The binder covers a patch of 50S ribosomal protein L19 built from β-strands and their connecting loops. An exposed strand edge offers backbone hydrogen bonds, and beside it a phenylalanine and several valines form a hydrophobic surface bordered by charged side chains.

The target sequence is: MKKIKTGAVVIVTEKVGDKEKERTSIFRGMVLARKHGSQSGATFTVRAVVDGVGVEKIYPFNSPNIISVKIISSPKKVGKAKLYWVRGASKKKIQQKLGVSL

Our starting design is this 84-residue minibinder: GPADEAVEREMRPFRFVLGDQSLSAREVLREARRAPLGSLREIRRLFRRLLRAVALIASPREARRFARAVRPVLEAREERLRRQ

Backbone model:
């Protein structure tokens, strides 16, 4: 659970849908923010650009529907818990500042 | 209304980034209702992209809820444009 750092590029594999039409969702993106309220209420937010649109999804760390979170790239240097500046930055700038491969 | 409340509840984990703003599904629908009528083409294109994105990362129920909320917004704007 605590291995997911802000700035990491991850693949989140999640079960989605109803009992009869459950499917697997695979969402690759950068961890934009972590929220640590209570341990049971902690979340992380993953951001990607999908078909030219920025999309963010908020995941509870303890969601029973999360099958896996695979870390693809880890940032070299992160001093902030929230990386909202990424929303307005180019892919090149993000890779350069964080030392990750998007 | 009740449709907006359903969208807010069922699409709660999703944010949509338009420019540098992060908007909920409810907020996106509200902005579409308020946009000038001359932007209908751009609004249709945006919703097509959002619906595709939601279909890839959300449950069928969440995708259907969002699609059901989008349709009357577009229909109302089309109707108003026809009257001008």
């Amino acid at each position: 659970m605590k291995k997911i750092k802000t700035g990491a590029v991850v693949i989140v594999t999640e079960k989605v849908g109803d009992k009869e039409k459950e499917r697997t969702s695979i969402f690759r993106g950068m961890v934009l923010a972590r929220k640590h309220g209570s341990q049971s209420g902690a979340t992380f937010t993953v951001r990607a650009v999908v078909d030219g649109v920025g999309v963010e999804k908020i995941y509870p760390f303890n969601s029973p529907n999360i099958i896996s979170v695979k870390i693809i790239s880890s940032p070299k240097k992160v001093g902030k818990a929230k990386l909202y500046w990424v929303r307005g930055a180019s892919k090149k700038k993000i890779q350069q500042k964080l030392g990750v491969s998007l | 209304g009740p449709a907006d409340e359903a969208v807010e509840r069922e699409m709660r984990p999703f944010r949509f980034v338009l420019g540098d703003q992060s908007l909920s599904a409810r907020e996106v629908l509200r902005e579409a209702r308020r946009a000038p009528l001359g932007s209908l083409r751009e609004i249709r294109r945006l919703f097509r992209r959002l619906l595709r994105a939601v279909a890839l990362i959300a449950s069928p129920r969440e995708a259907r809820r969002f699609a059901r909320a989008v349709r009357p917004v577009l229909e109302a704007r089309e109707e108003r444009l026809r009257r001008q």

The binder pairs a short strand with the target's strand edge and lays its third helix over the hydrophobic surface. All structures and binding outcomes here are computed predictions, not measurements. Every mutation is in the binder, and each mutant is compared with the baseline, the best design so far.

## Lysine, tryptophan and leucine

Does P13→K + F14→W + I57→L favour binding or disfavour it? It strongly disfavours predicted binding. In the baseline, binder P13 makes a backbone hydrogen bond with target I58, binder F14 rests on target K57, and binder I57 meets target F27. The mutant cannot be placed reliably. Tryptophan may be too bulky, but we cannot single out one mutation.

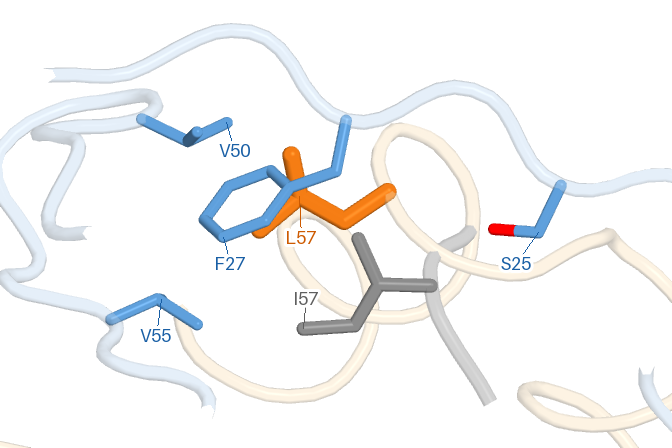
I57→L, with the old side chain in gray, the new in orange, and target S25, F27, V50 and V55 in blue. Dashes in these pictures mark polar contacts in a single prediction; the discussion ignores those that don't recur across predictions.

## The end of the third helix

Should we prioritize L56→D + I57→H when choosing binders to make? No, predicted binding falls. Binder L56 only grazes target R23, S25 and V50, while its neighbour I57 leans on target F27. No dependable complex emerges for the mutant, plausibly because polar side chains are costly to bury against a greasy surface.

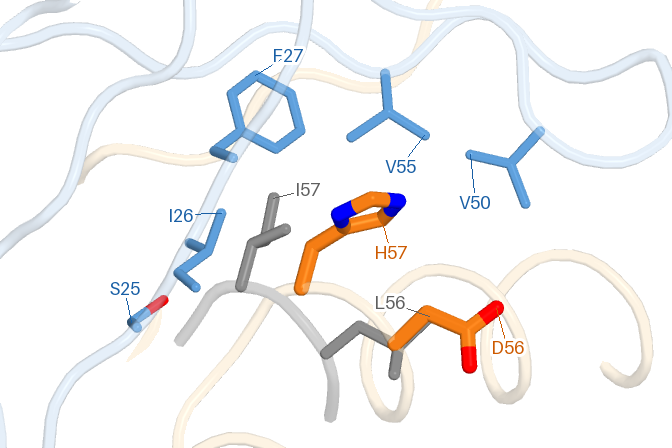
L56→D + I57→H beside target S25, I26, F27, V50 and V55.

## A loop proline and a helix arginine

Is P13→V + R52→F worth pursuing? No, it is predicted to bind far worse, with no settled position on the target. Binder R52 forms a salt bridge with target D51, which phenylalanine cannot do. Replacing the proline could also alter the loop that bonds to target I58, so either mutation may contribute.

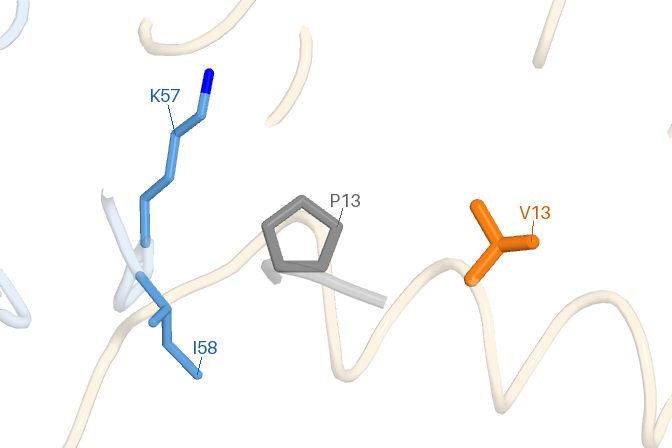
P13→V near target K57 and I58, with the mutant laid onto the earlier design's pose.

## A ring on the strand

Does V17→Y help binding or hurt it? Here it is predicted to hurt badly. Binder V17 pairs its backbone with target G54 and touches target E56 and R87. With tyrosine, the modelled complex is too uncertain for contacts to explain the loss.

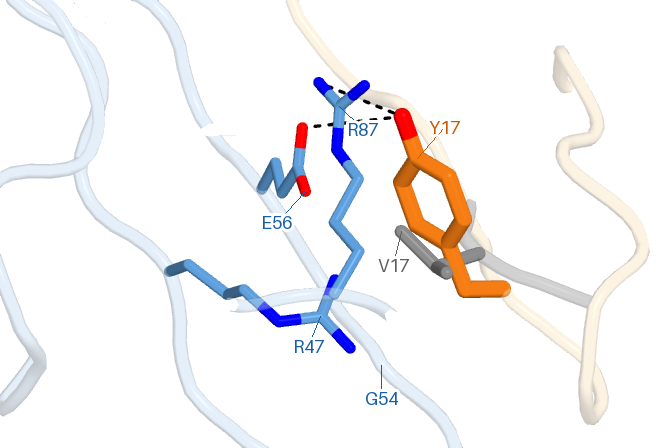
V17→Y among target R47, G54, E56 and R87.

## A hydroxyl and a histidine

Should F14→Y + R61→H move up our list? There is no particular reason, as predicted binding is about the same. Binder Y14 keeps the ring against target K57 and adds a hydrogen bond to it. Elsewhere, the binder's backbone loses bonds to target R23 and K57, perhaps cancelling that gain.

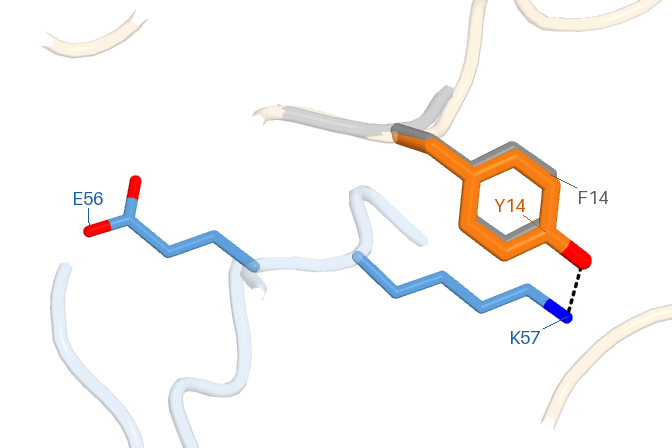
F14→Y next to target E56 and K57.

## Histidine alone

Is R61→H worth pursuing by itself? Not for predicted binding, which is essentially unchanged. This position lies in the binder's fourth helix, where neither side chain holds a lasting contact with the target in this pose. The starting design remains our baseline.

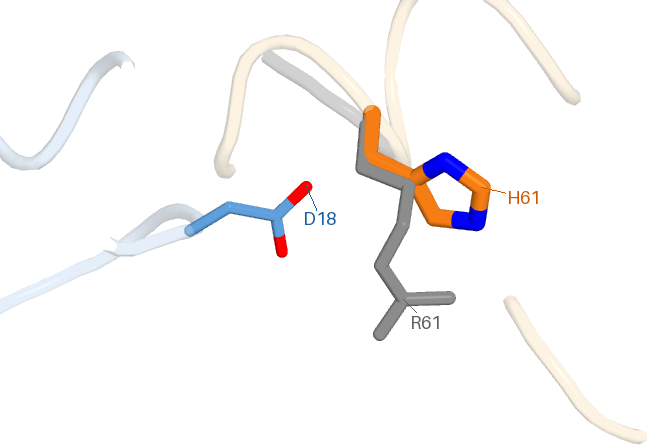
R61→H with target D18.

## Trimming the third helix

Does L56→A + I57→V + R61→H favour binding or disfavour it? It favours predicted binding, and all three mutations enter the baseline. The binder shifts, settling A56 onto target V50, which leucine only brushed, and V57 against target F27, A48 and V55. Binder H61 now touches and hydrogen-bonds to target R23, and binder F14 reaches target F27 and V55.

Since histidine alone changes little, the smaller hydrophobic side chains probably let the helix reseat and bring it within reach.

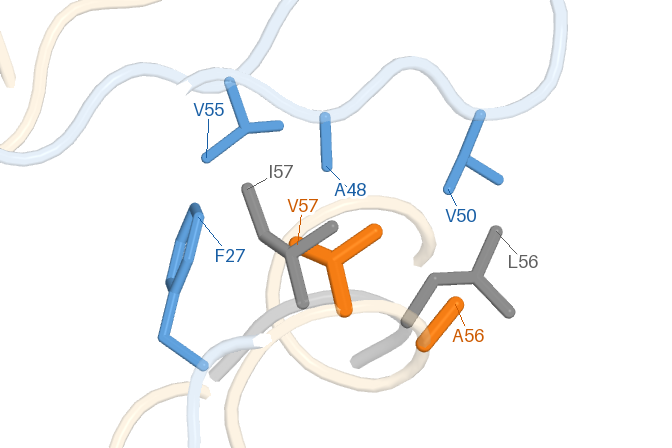
L56→A + I57→V against target F27, A48, V50 and V55, with the old binder laid onto the new pose.

## Changing charges on three helices

Should we prioritize E10→V + R49→I + H61→D? No, predicted binding drops sharply. Binder E10 hardly engages the target to begin with. Binder I49 still touches target V53, but lacks arginine's hydrogen bond to the backbone of target D51. Binder D61 loses target R23 despite their opposite charges, which suggests that charge cannot substitute for the reach and shape of histidine.

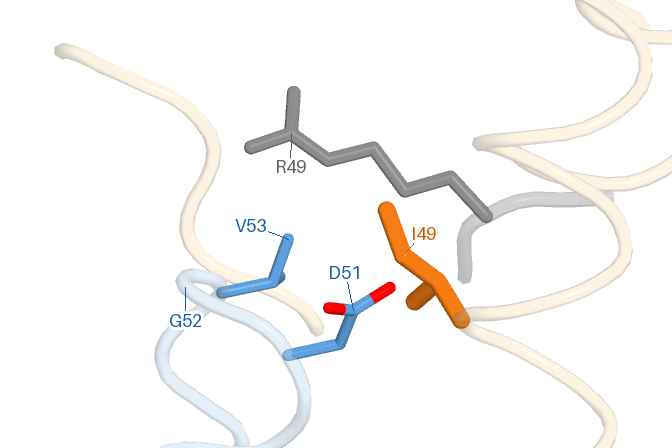
R49→I beside target D51, G52 and V53.

## Tyrosine with serine

Is F14→Y + V57→S worth taking further? No, it is expected to bind worse. Binder S57 keeps target F27 but gives up valine's contacts with target A48 and V55. Binder Y14 gains a hydrogen bond to target K57 while leaving target F27. Thinner cover over the hydrophobic patch is the likely cost.

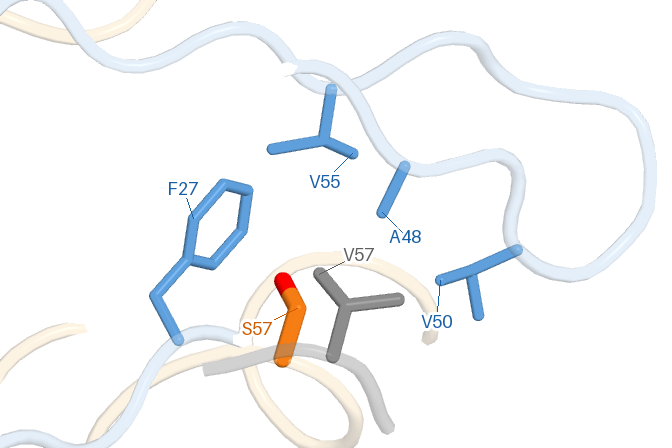
V57→S facing target F27, A48, V50 and V55.

## Tyrosine with arginine

Does F14→Y + H61→R strengthen binding or weaken it? It weakens it in the prediction. Binder Y14 again hydrogen-bonds to target K57, but loses target F27 and V55. Binder R61 puts a positive charge beside target R23, where histidine makes a hydrogen bond. Lost packing and repulsion may both matter.

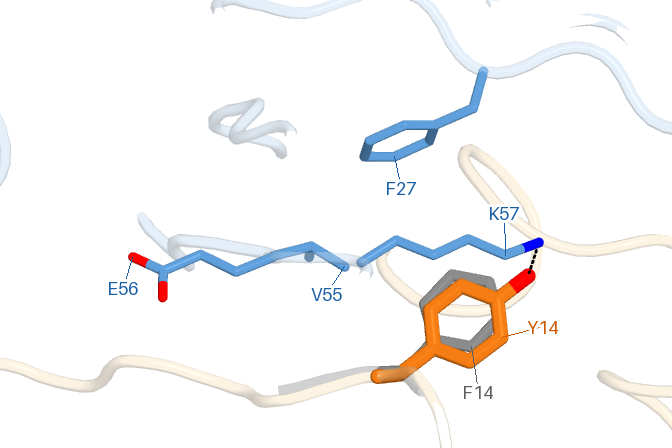
F14→Y with target F27, V55, E56 and K57.

## Both ends of the strand

Does P13→G + V17→Y deserve priority? Yes, predicted binding rises, and both mutations join the baseline. Binder G13 retains the backbone bond with target I58, though proline's contact with target K57 goes. Binder Y17 keeps its backbone bond with target G54 and adds hydrogen bonds to target E56 and R87, which valine's side chain cannot offer.

Recall that V17→Y alone fares badly in the starting design. Glycine's flexibility, the shifted pose, or both may now accommodate the ring.

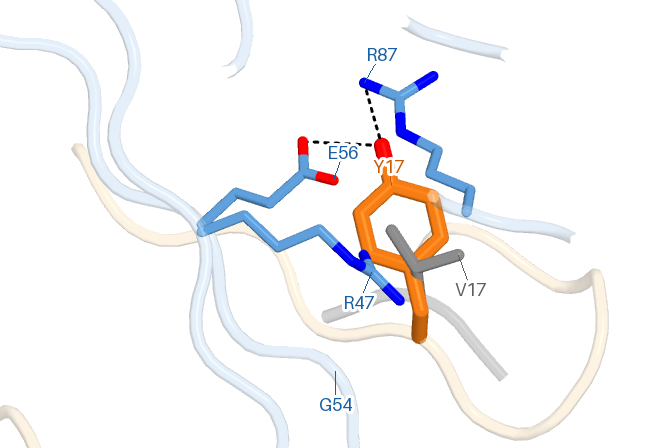
V17→Y alongside target R47, G54, E56 and R87.

## Arginine on the strand

Is L18→R worth pursuing? No, it is predicted to bind far worse. Binder L18 lies against target V53, and with arginine there the binder finds no reliable pose. A long, charged side chain is probably a poor partner for that nonpolar valine.

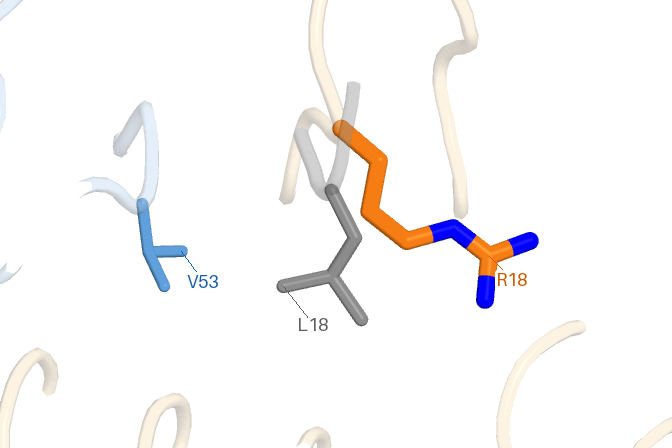
L18→R next to target V53.

## Near the amino terminus

Does A3→E favour binding or disfavour it? It favours computed binding, so E3 enters the baseline. Neither alanine nor glutamate at this first-helix position steadily contacts the target. Elsewhere, binder S59 gains target R23 and T24, binder P60 meets target E22, and binder R64 no longer sits near the like charge of target R23. The contacts do not explain how the mutation brings this about.

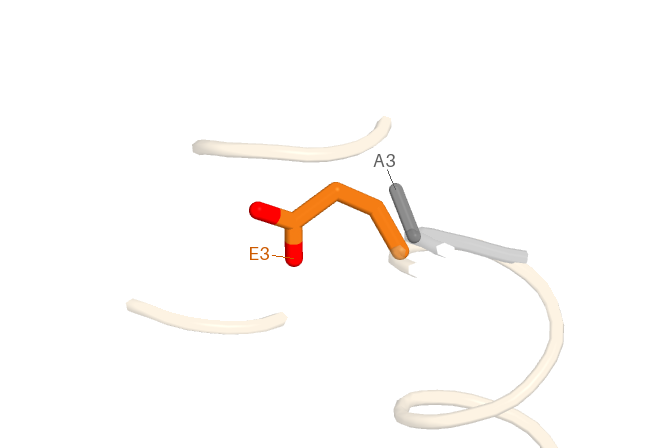
A3→E, with no target residue close enough to draw.

## Two acids and a tyrosine

Should we put Y17→D + S59→Y + H61→E forward? No, predicted binding falls steeply. Binder D17 gains a salt bridge with target R47, but loses tyrosine's hydrogen bonds to target E56 and R87 and brings negative charge near that glutamate. Binder Y59 keeps target R23 but not T24 or S25, and binder E61 only skims target R23. The new salt bridge apparently cannot repay these losses.

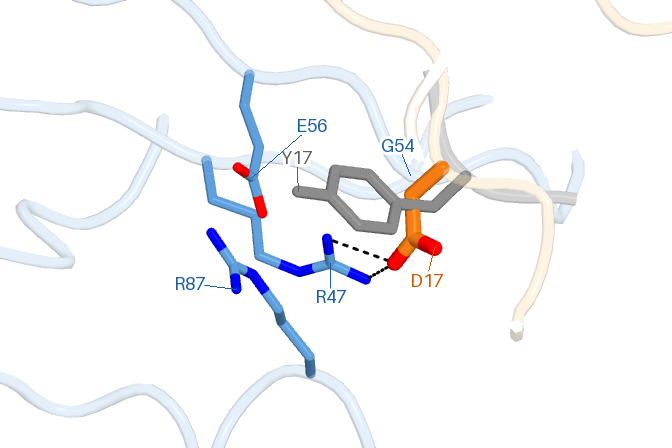
Y17→D amid target R47, G54, E56 and R87.

## Threonine, leucine and valine

Is Y17→T + S59→L + H61→V worth following up? No, modelled binding is far worse. Binder T17 hydrogen-bonds to target R47 and keeps the backbone pairing, yet no longer reaches target E56 or R87. The pose shifts, and binder L59 and V61 have no lasting hold on the target's E22 to S25 stretch. That polar stretch seems ill suited to hydrophobic partners, although the three effects cannot be separated.

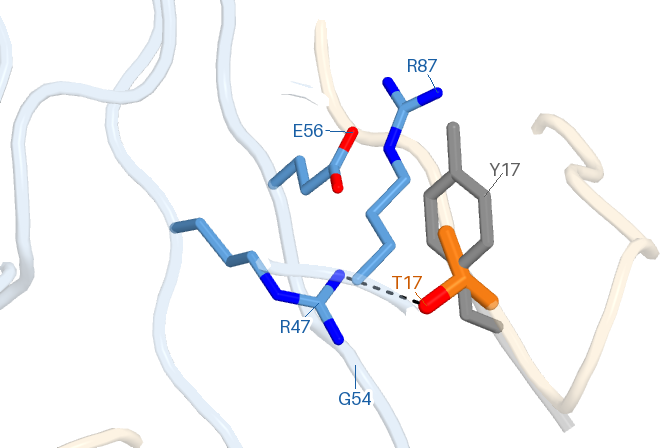
Y17→T near target R47, G54, E56 and R87.

## One larger, one smaller

Does F16→W + S59→A help binding or hurt it? It greatly hurts predicted binding, leaving no trustworthy pose. In the baseline, binder F16 sits on target V55, and binder S59 nestles against target R23, T24 and S25. Tryptophan may crowd the strand, or the loop may need serine's hydroxyl.

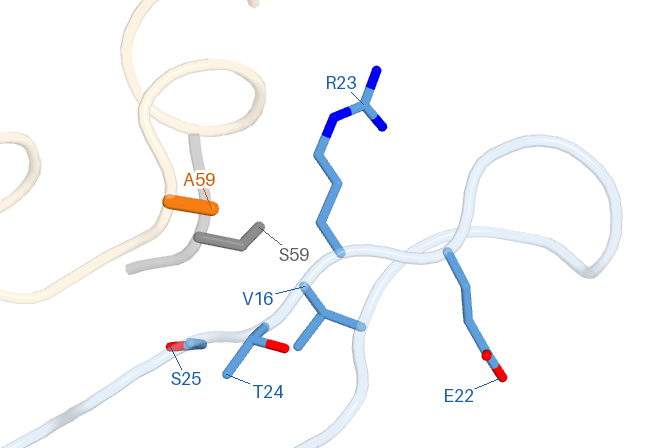
S59→A with target V16, E22, R23, T24 and S25.

## Lysine with alanine

Should we prioritize F14→K + V57→A? No, expected binding falls a long way. Binder F14 and V57 both cover target F27 and V55, one from the strand and one from the helix. Charging the first and shortening the second probably dismantles this shared cluster, though the mutant's placement is too uncertain to confirm it.

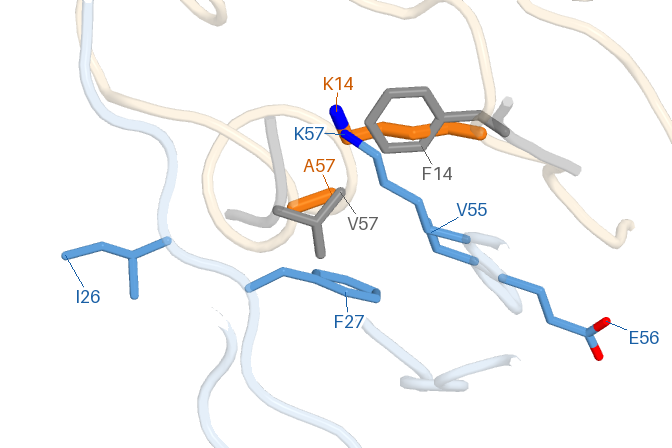
F14→K + V57→A around target I26, F27, V55, E56 and K57.

## The start of the fourth helix

Is P60→Y worth pursuing? No, it is predicted to bind much worse. Binder P60 rests on target E22, whereas tyrosine finds no steady partner, and neighbouring binder S59 loses target R23 and T24. Proline suits the first turn of a helix, and its rigidity may hold this corner in place.

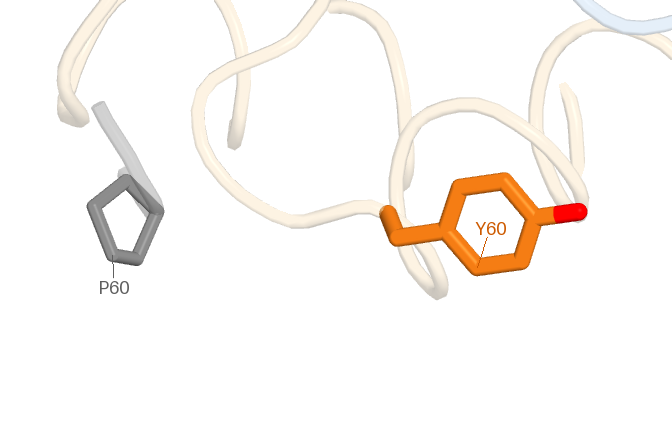
P60→Y, with the old binder laid onto the new pose and no target residue near enough to draw.

## A phenylalanine and two arginines

Does F14→Y + R49→L + R64→Y favour binding or disfavour it? It disfavours predicted binding. Binder Y14 keeps phenylalanine's contacts this time. Binder L49 still touches target V53 but loses the hydrogen bonds to the backbone of target D51 and G52, while binder Y64 gives up the salt bridge with target E22. The missing arginines look the likelier cause, though neither is tested alone.

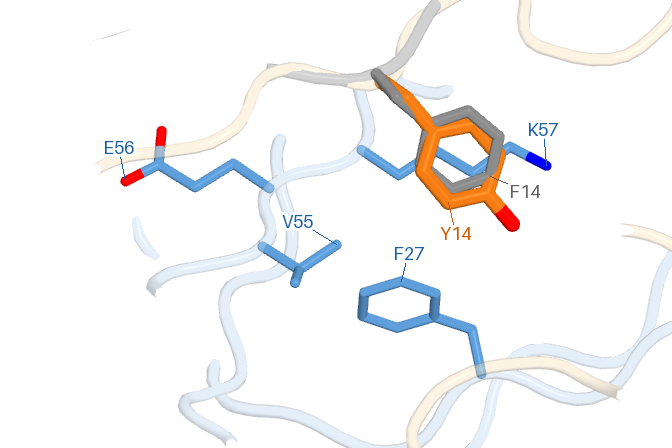
F14→Y beside target F27, V55, E56 and K57.

## What this surface asks for

The best design carries A3→E + P13→G + V17→Y + L56→A + I57→V + R61→H. Its interface is modelled with confidence, and it is predicted to bind far better than the start.

Its sequence is: GPEDEAVEREMRGFRFYLGDQSLSAREVLREARRAPLGSLREIRRLFRRLLRAVAAVASPHEARRFARAVRPVLEAREERLRRQ

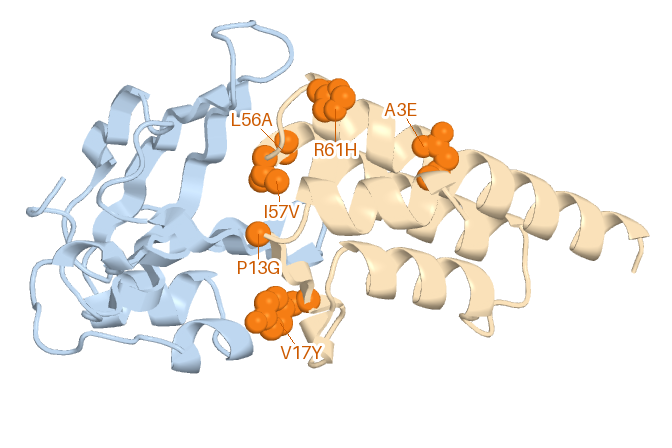
The whole final complex, with the target in pale blue, the binder in pale orange, and side chains that differ from the start as orange spheres.

The predictions favour a binder whose backbone at positions 13, 15 and 17 pairs with target I58, E56 and G54. Next to that pairing, they favour hydrophobic cover for target F27, V50, V53 and V55, supplied by F14, F16 and L18 on the binder's strand and by small A53, A56 and V57 on its helix. Tyrosine at binder position 17 can bond to target E56 and R87, but is favoured only in the setting of G13 and the trimmed helix.

Around the rim, the favoured binder offers R48 and R52 to target D51, R49 to the backbone of that same loop, and R64 to target E22. Its small S59, rigid P60 and hydrogen-bonding H61 follow the target from E22 to S25. Binder E3 also helps predicted binding, for reasons that remain unclear.

The predictions argue most directly against arginine at binder position 18 and tyrosine at 60. Less certainly, because the mutations come in groups, they discourage polar or charged side chains over the hydrophobic patch, tryptophan on the strand, removing the rim arginines, and replacing binder S59 or H61 once that corner is seated.